Designing a minibinder against a Myroides DUF2185 protein

Our starting design is a 93-residue minibinder that lays a strand, the loop before it and a helix against its target, a DUF2185 domain-containing protein from Myroides. The target sequence may represent just one domain of that protein.

Target: MKIENEQENKAVITSRDIINGKSFISYVYYDEDGDWQFFDGETIKEQDAAVISIQQILTLDTSLRNLPEMEIDTCVTRNSVGDTWQIG

Starting design: KMYKPKFEPPYLTVYDDKSIRLKGSFVDKNGNPLVALIIDVDENGNVEVIFEKDGKELSKEEGEKFWRENRELVEALVRIARKLLKMVYRLSQ

Structure prediction before any mutation:
């Protein structure tokens, strides 16, 4: 699945730090159910989890359009916003 | 096909007993809230789906209509809510 082919209102999982711009997305998981998870790779506190739409996460980080086509239950990582995604 | 209200992204609340609530709203074309969709998941993973208007739960008939008309969205949010419960439980261990 390429993220730009997802429905704009599809719910995705992320963190408050990412929403608030305190960190950047360095870990993307396209999980067993075909749900997207976007994290900064740090340990997430229980109240930091957040749900937003595909449209909202793409607005927060337009570089997500450079994600590879994702297979179910796979993740990709990067070291900085400008880096190429590495399949994990 | 009838006009369907837009659904705005839900807000997550985590309670001290490790239960969670996802609450989002169906809005009209101007962004005014029409119906709230609430998904409560208790610490054991039991799910309750609630539709409210003006702070009152819709009738059973009206709630079932909203569920049927928005089945894919509701099922996706229930799946996500259960997933978030597992994440919250894991982080608090």
């Amino acid at each position: 699945m390429k993220i730009e082919n997802e429905q704009e209102n599809k719910a995705v999982i992320t963190s408050r730090d990412i929403i608030n711009g305190k960190s950047f997305i360095s870990y993307v998981y396209y999980d067993e159910d075909g749900d997207w998870q976007f994290f900064d790779g740090e340990t997430i506190k229980e109240q930091d989890a957040a749900v937003i739409s595909i449209q909202q996460i793409l607005t927060l980080d337009t570089s997500l359009r450079n994600l590879p086509e994702m297979e179910i239950d796979t993740c990709v990582t990067r070291n900085s916003v400008g880096d190429t995604w590495q399949i994990g | 096909k009838m006009y369907k209200p837009k659904f705005e992204p839900p807000y997550l609340t985590v309670y001290d007993d490790k239960s969670i609530r996802l609450k989002g709203s169906f809005v009209d074309k101007n962004g005014n809230p029409l119906v709230a969709l609430i998904i409560d998941v208790d610490e054991n993973g039991n799910v309750e789906v609630i539709f409210e208007k003006d702070g009152k739960e819709l009738s059973k008939e009206e709630g079932e209509k909203f569920w049927r008309e928005n089945r894919e969205l509701v099922e996706a949010l229930v799946r996500i809510a259960r997933k978030l419960l597992k994440m919250v439980y894991r982080l608090s261990q």

Nothing here is measured in a laboratory: every structure and every outcome is a computed prediction.

Along the binder's loop and strand, Pro9 rests on target Ile52 and Gln56, Pro10 on target Val51, Tyr11 on target Arg16 and Leu12 on target Ala49. From a second binder strand, Leu22 also reaches target Val51.

On the binder's helix, Ile80, Leu84 and Met87 gather around target Ile13, while Val88 and Leu91 meet the target loop carrying Glu46. Binder Arg79 forms a salt bridge with target Asp35, and binder Lys83 pairs with target Asp31, Asp33 and Asp35. Each round makes changes to the best binder so far, the incumbent, and is judged against it.

1. Would you expect Pro9→Asn/Pro10→Leu/Ser92→Arg to make a better or a worse binder? Result: A far better binder, by prediction, and it becomes the incumbent. Binder Leu10 makes a backbone-to-backbone hydrogen bond with target Val51, where proline only rested. Binder Asn9 hydrogen-bonds to target Gln56, binder Arg92 forms a salt bridge with target Glu46, and binder Phe7 settles onto target Ala11, Val51 and Ile52. Proline has no backbone NH to donate, so removing it from the strand plausibly helps the two proteins pair, although this round cannot divide the credit.

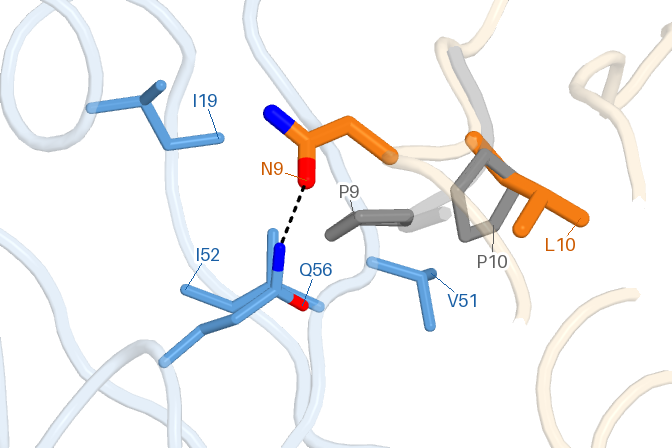
Pro9→Asn/Pro10→Leu near target Ile19, Val51, Ile52 and Gln56, with the old binder laid onto the new pose, old side chains in gray, new ones in orange and target residues in blue. Throughout, dashed lines are the polar contacts of just the one model drawn; the discussion ignores those that don't recur across predictions.

2. After Pro5→Ser/Asn9→Pro, does predicted binding go down? Result: No, it goes up, and both loop changes are carried forward. The restored binder Pro9 gives up the hydrogen bond to target Gln56 but lies against target Ile19 as well as Ile52, a pairing that suits its nonpolar ring. The backbone of binder Phe7 now bonds to that glutamine. Binder Ser5, like the proline before it, only grazes target Asn9. Either change could be responsible.

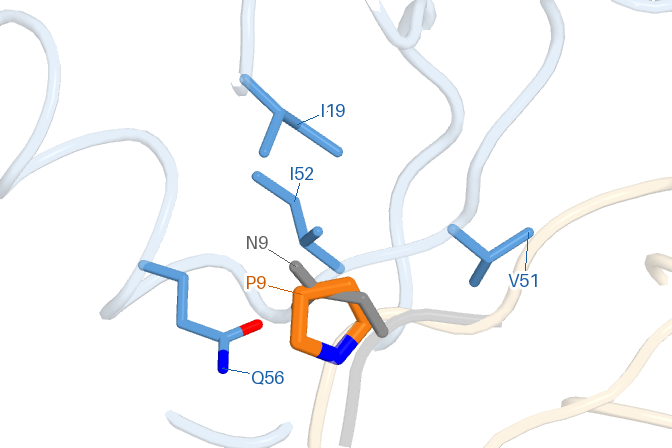
Asn9→Pro beside target Ile19, Val51, Ile52 and Gln56.

3. What happens to binding when the binder carries Phe7→Asn/Lys83→Leu? Result: Binding is predicted to deteriorate sharply. In the binder's loop, Asn7 loses the aromatic ring's contacts with target Ala11, Ile52 and Ser53. On its helix, Leu83 reaches target Ile13 but cannot replace the salt bridges to target Asp31, Asp33 and Asp35. Nonpolar contact and charge pairing disappear together, so both are suspects.

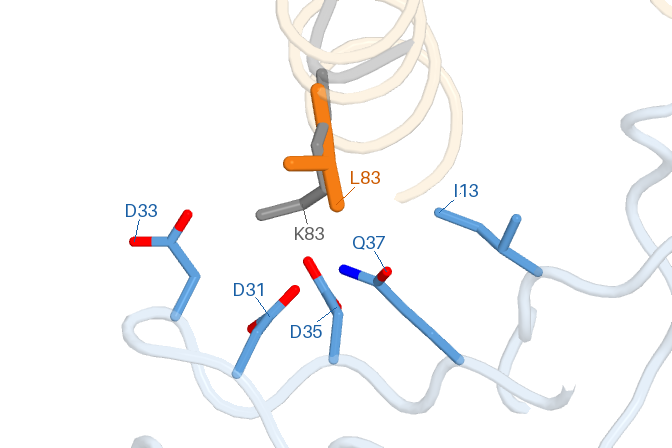
Lys83→Leu among target Ile13, Asp31, Asp33, Asp35 and Gln37.

4. How should Tyr11→Lys/Leu12→Arg/Arg79→Lys rank against the incumbent? Result: Far below it in predicted binding. Binder Lys11 leaves target Arg16 and Ala50. Binder Arg12 meets target Glu46, and the backbone hydrogen bonds that leucine made to target Arg16 and Ala49 are gone. Since binder Lys79 keeps the salt bridge to target Asp35, the likelier trouble is the pair of charged residues placed in the strand.

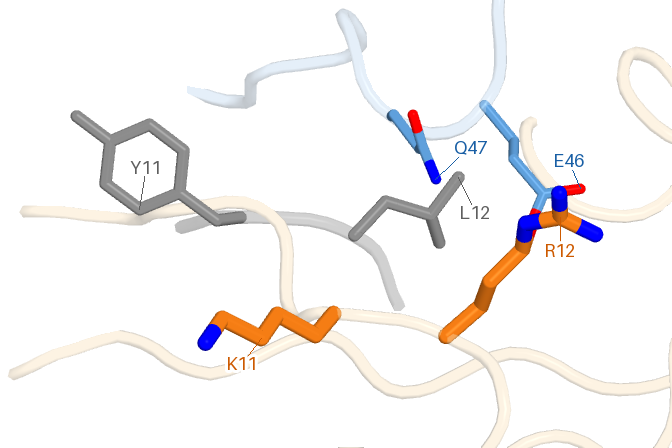
Tyr11→Lys/Leu12→Arg with target Glu46 and Gln47, the old binder laid onto the new pose.

5. A quick check on Leu10→Pro: gain, loss or wash? Result: A large predicted loss. Binder residue 10 loses its backbone hydrogen bond with target Val51, and binder Phe7 comes away from target Ala11, Ile52 and Ser53. This change stands alone, so position 10 itself matters. Proline probably interrupts the strand pairing and unsettles the neighbouring loop with it.

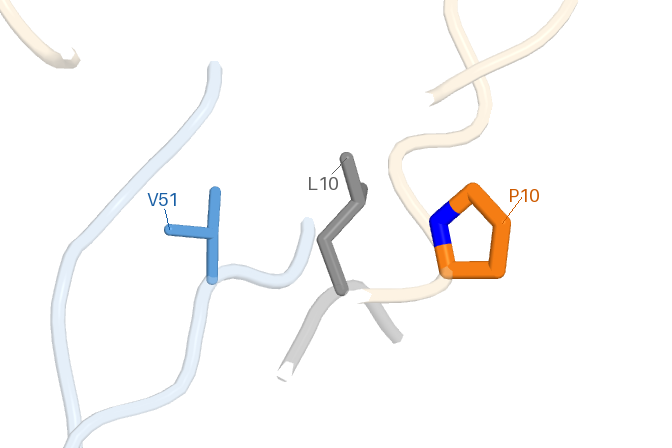
Leu10→Pro opposite target Val51.

6. Following Leu10→Ile/Leu91→Phe/Arg92→Lys, how does the binder compare with the incumbent? Result: It is predicted to bind comparably, and the incumbent stays. Binder Ile10 preserves the backbone bond to target Val51, as we might expect of a residue comfortable in strands. Binder Phe91 adds target Lys45 to its contacts with Ile44 and Glu46, while binder Lys92 loses the salt bridge to that glutamate. The changes may each be harmless, or their effects may cancel.

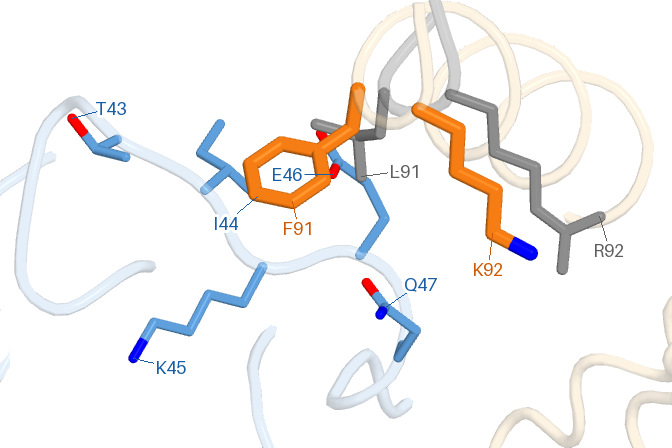
Leu91→Phe/Arg92→Lys along the target loop from Thr43 to Gln47.

7. Does Arg92→Tyr give us a better or a worse binder? Result: Neither; predicted binding stays comparable, and arginine is retained. Binder Tyr92 only brushes target Gln47. The salt bridge to target Glu46 goes, as does binder Val88's contact with that residue. A salt bridge can look persuasive and contribute little, perhaps because water competes for it at this end of the helix.

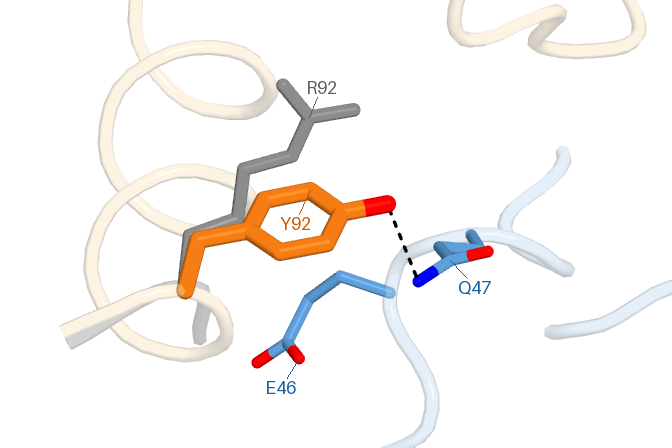
Arg92→Tyr near target Glu46 and Gln47.

8. With Leu10→Gln/Leu22→Thr, does predicted binding fall? Result: Yes, steeply. Both binder strand positions lose hold of target Val51, and binder Leu12 loses its backbone bond to target Arg16. Glutamine has a backbone NH, yet the pairing at position 10 still fails, so having a donor is not enough. Nonpolar side chains around the target valine may help seat the strand, though we cannot separate these two changes.

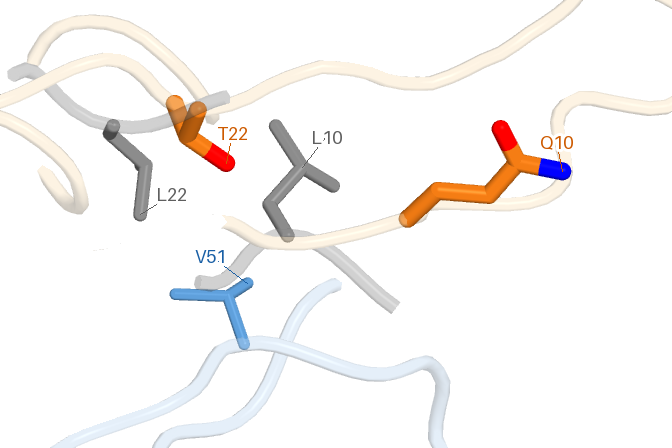
Leu10→Gln/Leu22→Thr around target Val51.

9. What becomes of binding with Arg79→Asn/Lys83→Val? Result: It is expected to deteriorate. Binder Asn79 no longer reaches target Asp35, and binder Val83 trades the salt bridges to the target's aspartate cluster for contact with target Ile13. The binder's loop picks up contacts with target Asn9 and Gln56, but these apparently do not make up for the positive charges removed from the helix.

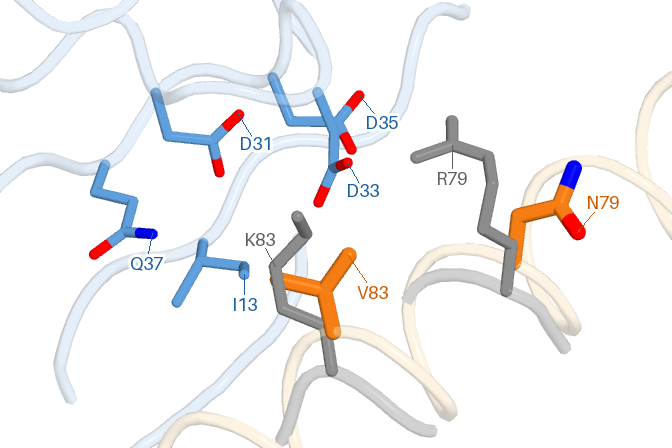
Arg79→Asn/Lys83→Val facing target Ile13, Asp31, Asp33, Asp35 and Gln37.

10. Where would you place Lys4→Phe relative to the incumbent? Result: Above it in predicted binding, so this becomes the new incumbent. The lysine in the binder's loop had no lasting contact with the target. Phenylalanine lies against target Asn9, Ala11, Val51, Ile52 and Ser53, and its backbone hydrogen-bonds to that asparagine. The gain belongs to this change alone, probably because the ring covers a largely nonpolar patch and anchors the loop.

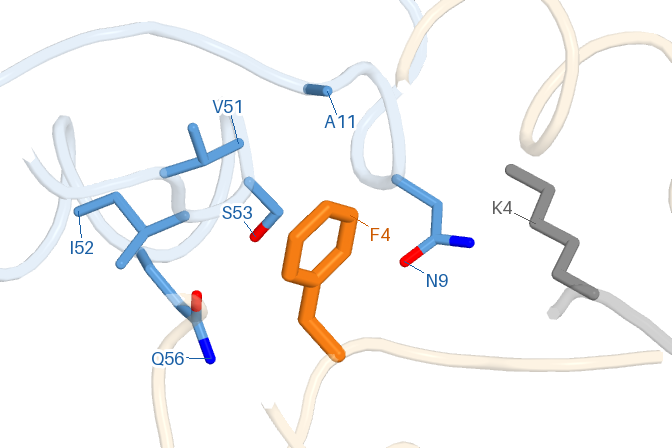
Lys4→Phe with target Asn9, Ala11, Val51, Ile52, Ser53 and Gln56, the old binder laid onto the new pose.

11. Gain, loss or wash for Lys83→Glu/Val88→Arg? Result: A large loss in computed binding. Binder Glu83 hydrogen-bonds to target Gln37 but puts a negative charge beside target Asp31, Asp33 and Asp35. Binder Arg88 gains a salt bridge to target Glu46, while binder Val14 loses its backbone bond to target Gln47. Turning attraction into repulsion at the aspartates is the most natural explanation.

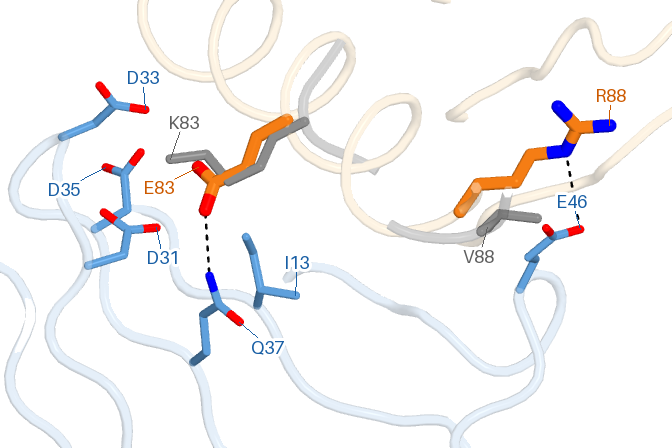
Lys83→Glu/Val88→Arg with target Asp31, Asp33, Asp35, Gln37 and Glu46.

12. How does a binder with Pro9→Val/Arg79→Tyr/Met87→Asn compare with the incumbent? Result: It is modelled to bind far worse. Binder Val9 still touches target Ile19 and Ile52. Binder Tyr79 replaces the salt bridge to target Asp35 with a hydrogen bond, and the shorter, polar binder Asn87 leaves target Phe39. The helix changes look more damaging, but binder Phe4 also loses its bond to target Asn9, so we cannot clear the loop change.

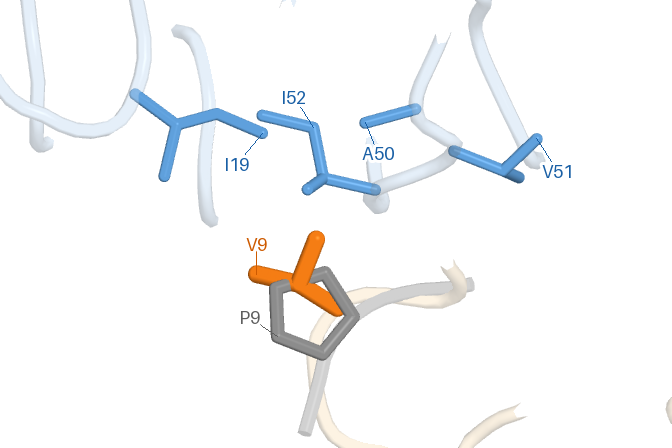
Pro9→Val beside target Ile19, Ala50, Val51 and Ile52.

13. Would you judge Leu22→Met/Leu84→Val/Arg92→Glu a better or a worse binder? Result: A far worse one, as predicted. Binder Met22 stays on target Val51, binder Val84 meets target Ile13 where leucine met target Ala49, and binder Glu92 loses contact with target Glu46. Losing that salt bridge was tolerated in round 7, so it is unlikely to be the whole story. Altered nonpolar fit or the added negative charge may matter, but the contacts do not settle it.

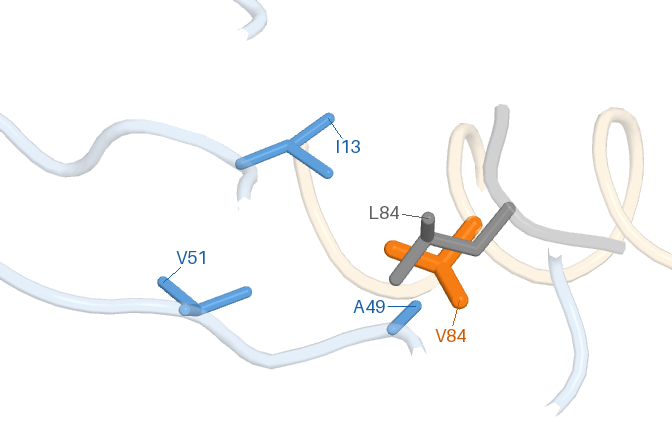
Leu84→Val near target Ile13, Ala49 and Val51.

14. After Ser5→Asp, does computed binding drop? Result: Yes, it drops. Binder Ser5 had a backbone hydrogen bond to target Gln56, whereas aspartate merely skims target Asn9. Next door, binder Phe4 loses its backbone bond to that asparagine. A side chain can evidently affect bonds made by the backbone, perhaps by altering the shape the loop prefers.

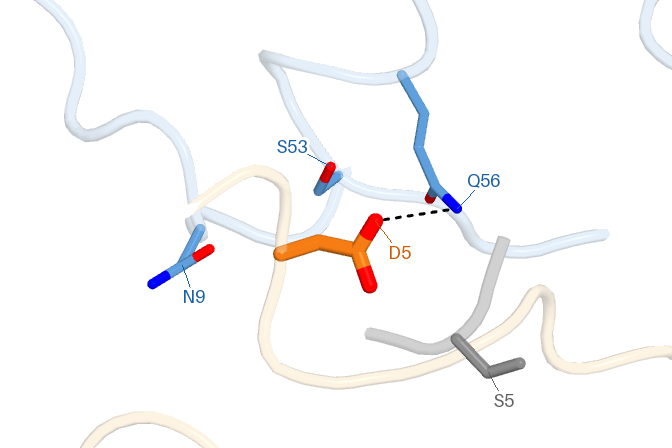
Ser5→Asp with target Asn9, Ser53 and Gln56, the old binder laid onto the new pose.

15. What does Leu22→Ser/Leu84→Lys do to binding? Result: Binding is predicted to weaken. Binder Ser22 no longer reaches target Val51. Binder Lys84 stays against target Ala49 and adds hydrogen bonds to the backbone of target Lys45 and Gln47. Meanwhile, binder Leu12 and Val14 lose their backbone bonds to target Arg16 and Gln47, respectively. The new polar contacts seem a poor exchange for a well-seated strand.

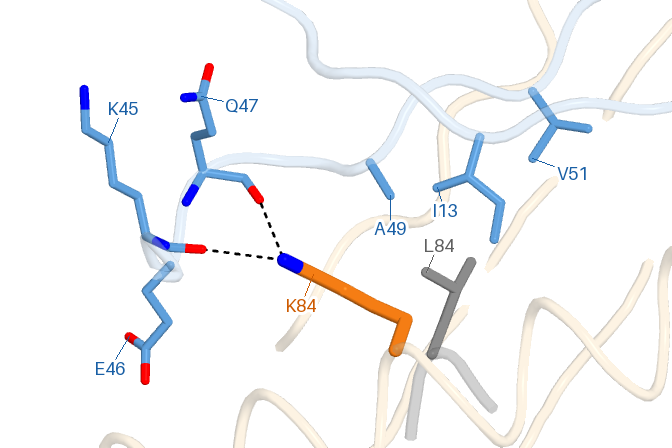
Leu84→Lys among target Ile13, Lys45, Glu46, Gln47, Ala49 and Val51.

16. How should we rank Pro9→Ser against the incumbent? Result: Below it in expected binding. Binder Pro9 sat against target Ile19 and Ile52, which serine hardly touches, and binder Phe4 again loses its bond to target Asn9. A small polar side chain offers little to these isoleucines, and proline's rigidity may also help hold the loop. Notice that proline is favored at binder position 9 and costly at position 10.

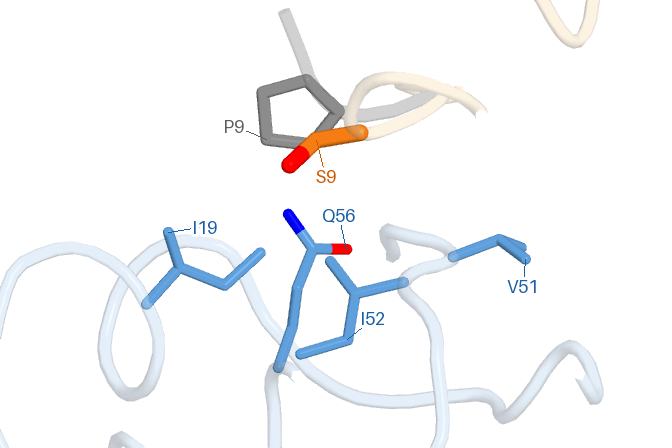
Pro9→Ser near target Ile19, Val51, Ile52 and Gln56.

17. Is Lys6→Arg/Leu73→Ile/Lys83→His a gain, a loss or a wash? Result: A heavy predicted loss. Binder positions 6, in the loop, and 73, in the helix, have at most glancing contact before and after. Binder His83 hydrogen-bonds to target Asp33 and Gln37, but the salt bridges vanish. Histidine is shorter than lysine and mostly uncharged at neutral pH, making it the leading suspect, though it is not tested alone.

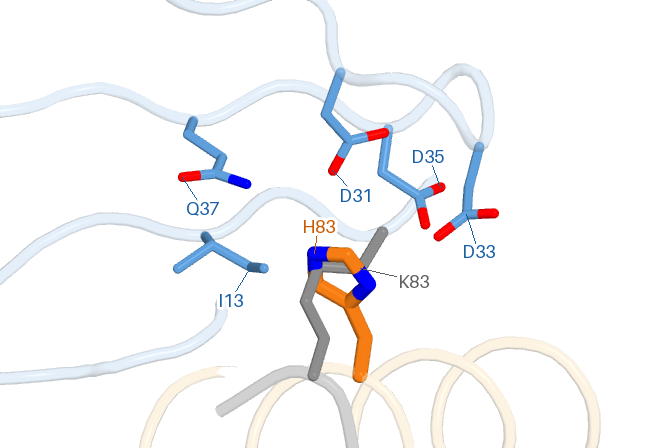
Lys83→His facing target Ile13, Asp31, Asp33, Asp35 and Gln37.

18. Following Tyr11→Trp/Lys83→Leu/Met87→Ser, how does the binder stand against the incumbent? Result: It is predicted to bind worse. Binder Trp11 keeps target Arg16 and Ala50 and extends to Ile19, although binder Leu12 loses its backbone bond to that arginine. On the binder's helix, Leu83 gives up the salt bridges and Ser87 falls short of target Phe39. Any benefit from the larger ring appears to be outweighed.

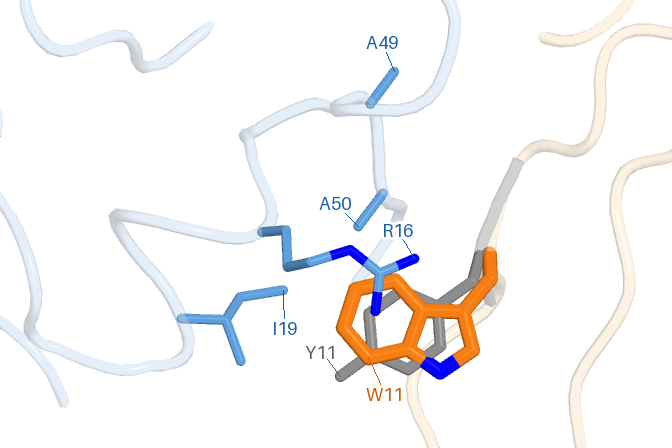
Tyr11→Trp beside target Arg16, Ile19, Ala49 and Ala50.

The best design overall is the incumbent from round 10, which differs from the start by Lys4→Phe/Pro5→Ser/Pro10→Leu/Ser92→Arg. It is predicted to bind far better than the starting design, and its interface is modelled with confidence.

Final design: KMYFSKFEPLYLTVYDDKSIRLKGSFVDKNGNPLVALIIDVDENGNVEVIFEKDGKELSKEEGEKFWRENRELVEALVRIARKLLKMVYRLRQ

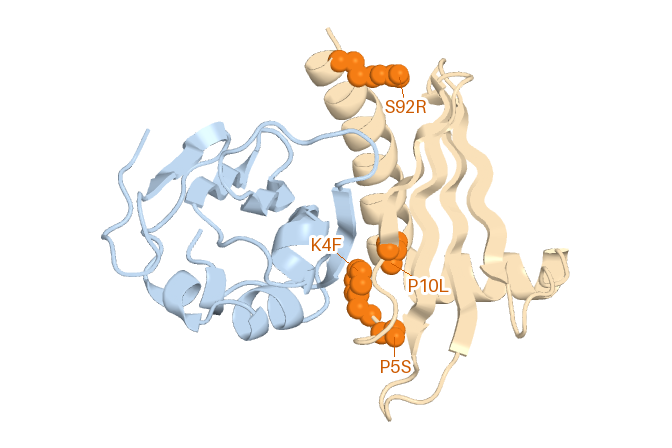
The whole final complex, with the target in pale blue, the binder in pale orange and side chains that differ from the start as orange spheres.

So what does this target want from a binder? The predictions favor a strand that pairs with the backbone of target Ala49 and Val51. Leucine at binder position 10 serves well and isoleucine appears acceptable, with binder Tyr11, Leu12 and Leu22 in support. In the preceding binder loop, they favor aromatic Phe4 over the patch around target Ala11, Val51 and Ile52, serine over aspartate at position 5, and Pro9 against target Ile19 and Ile52.

On the binder's helix, they favor positive charge facing target Asp31, Asp33 and Asp35, supplied by Lys83 with Arg79 alongside. Every variant lacking that lysine fares worse, though each also carries other changes. Nonpolar binder Ile80, Leu84 and Met87 cover target Ile13, Ala49 and Phe39, while binder position 92 can do without its salt bridge.

In the binder, the predictions argue directly against proline at 10, serine at 9 and aspartate at 5. With less certainty, because the changes come in groups, they also discourage charged residues at 11 and 12, polar ones at 7, 10, 22, 84 and 87, and neutral or acidic ones at 83.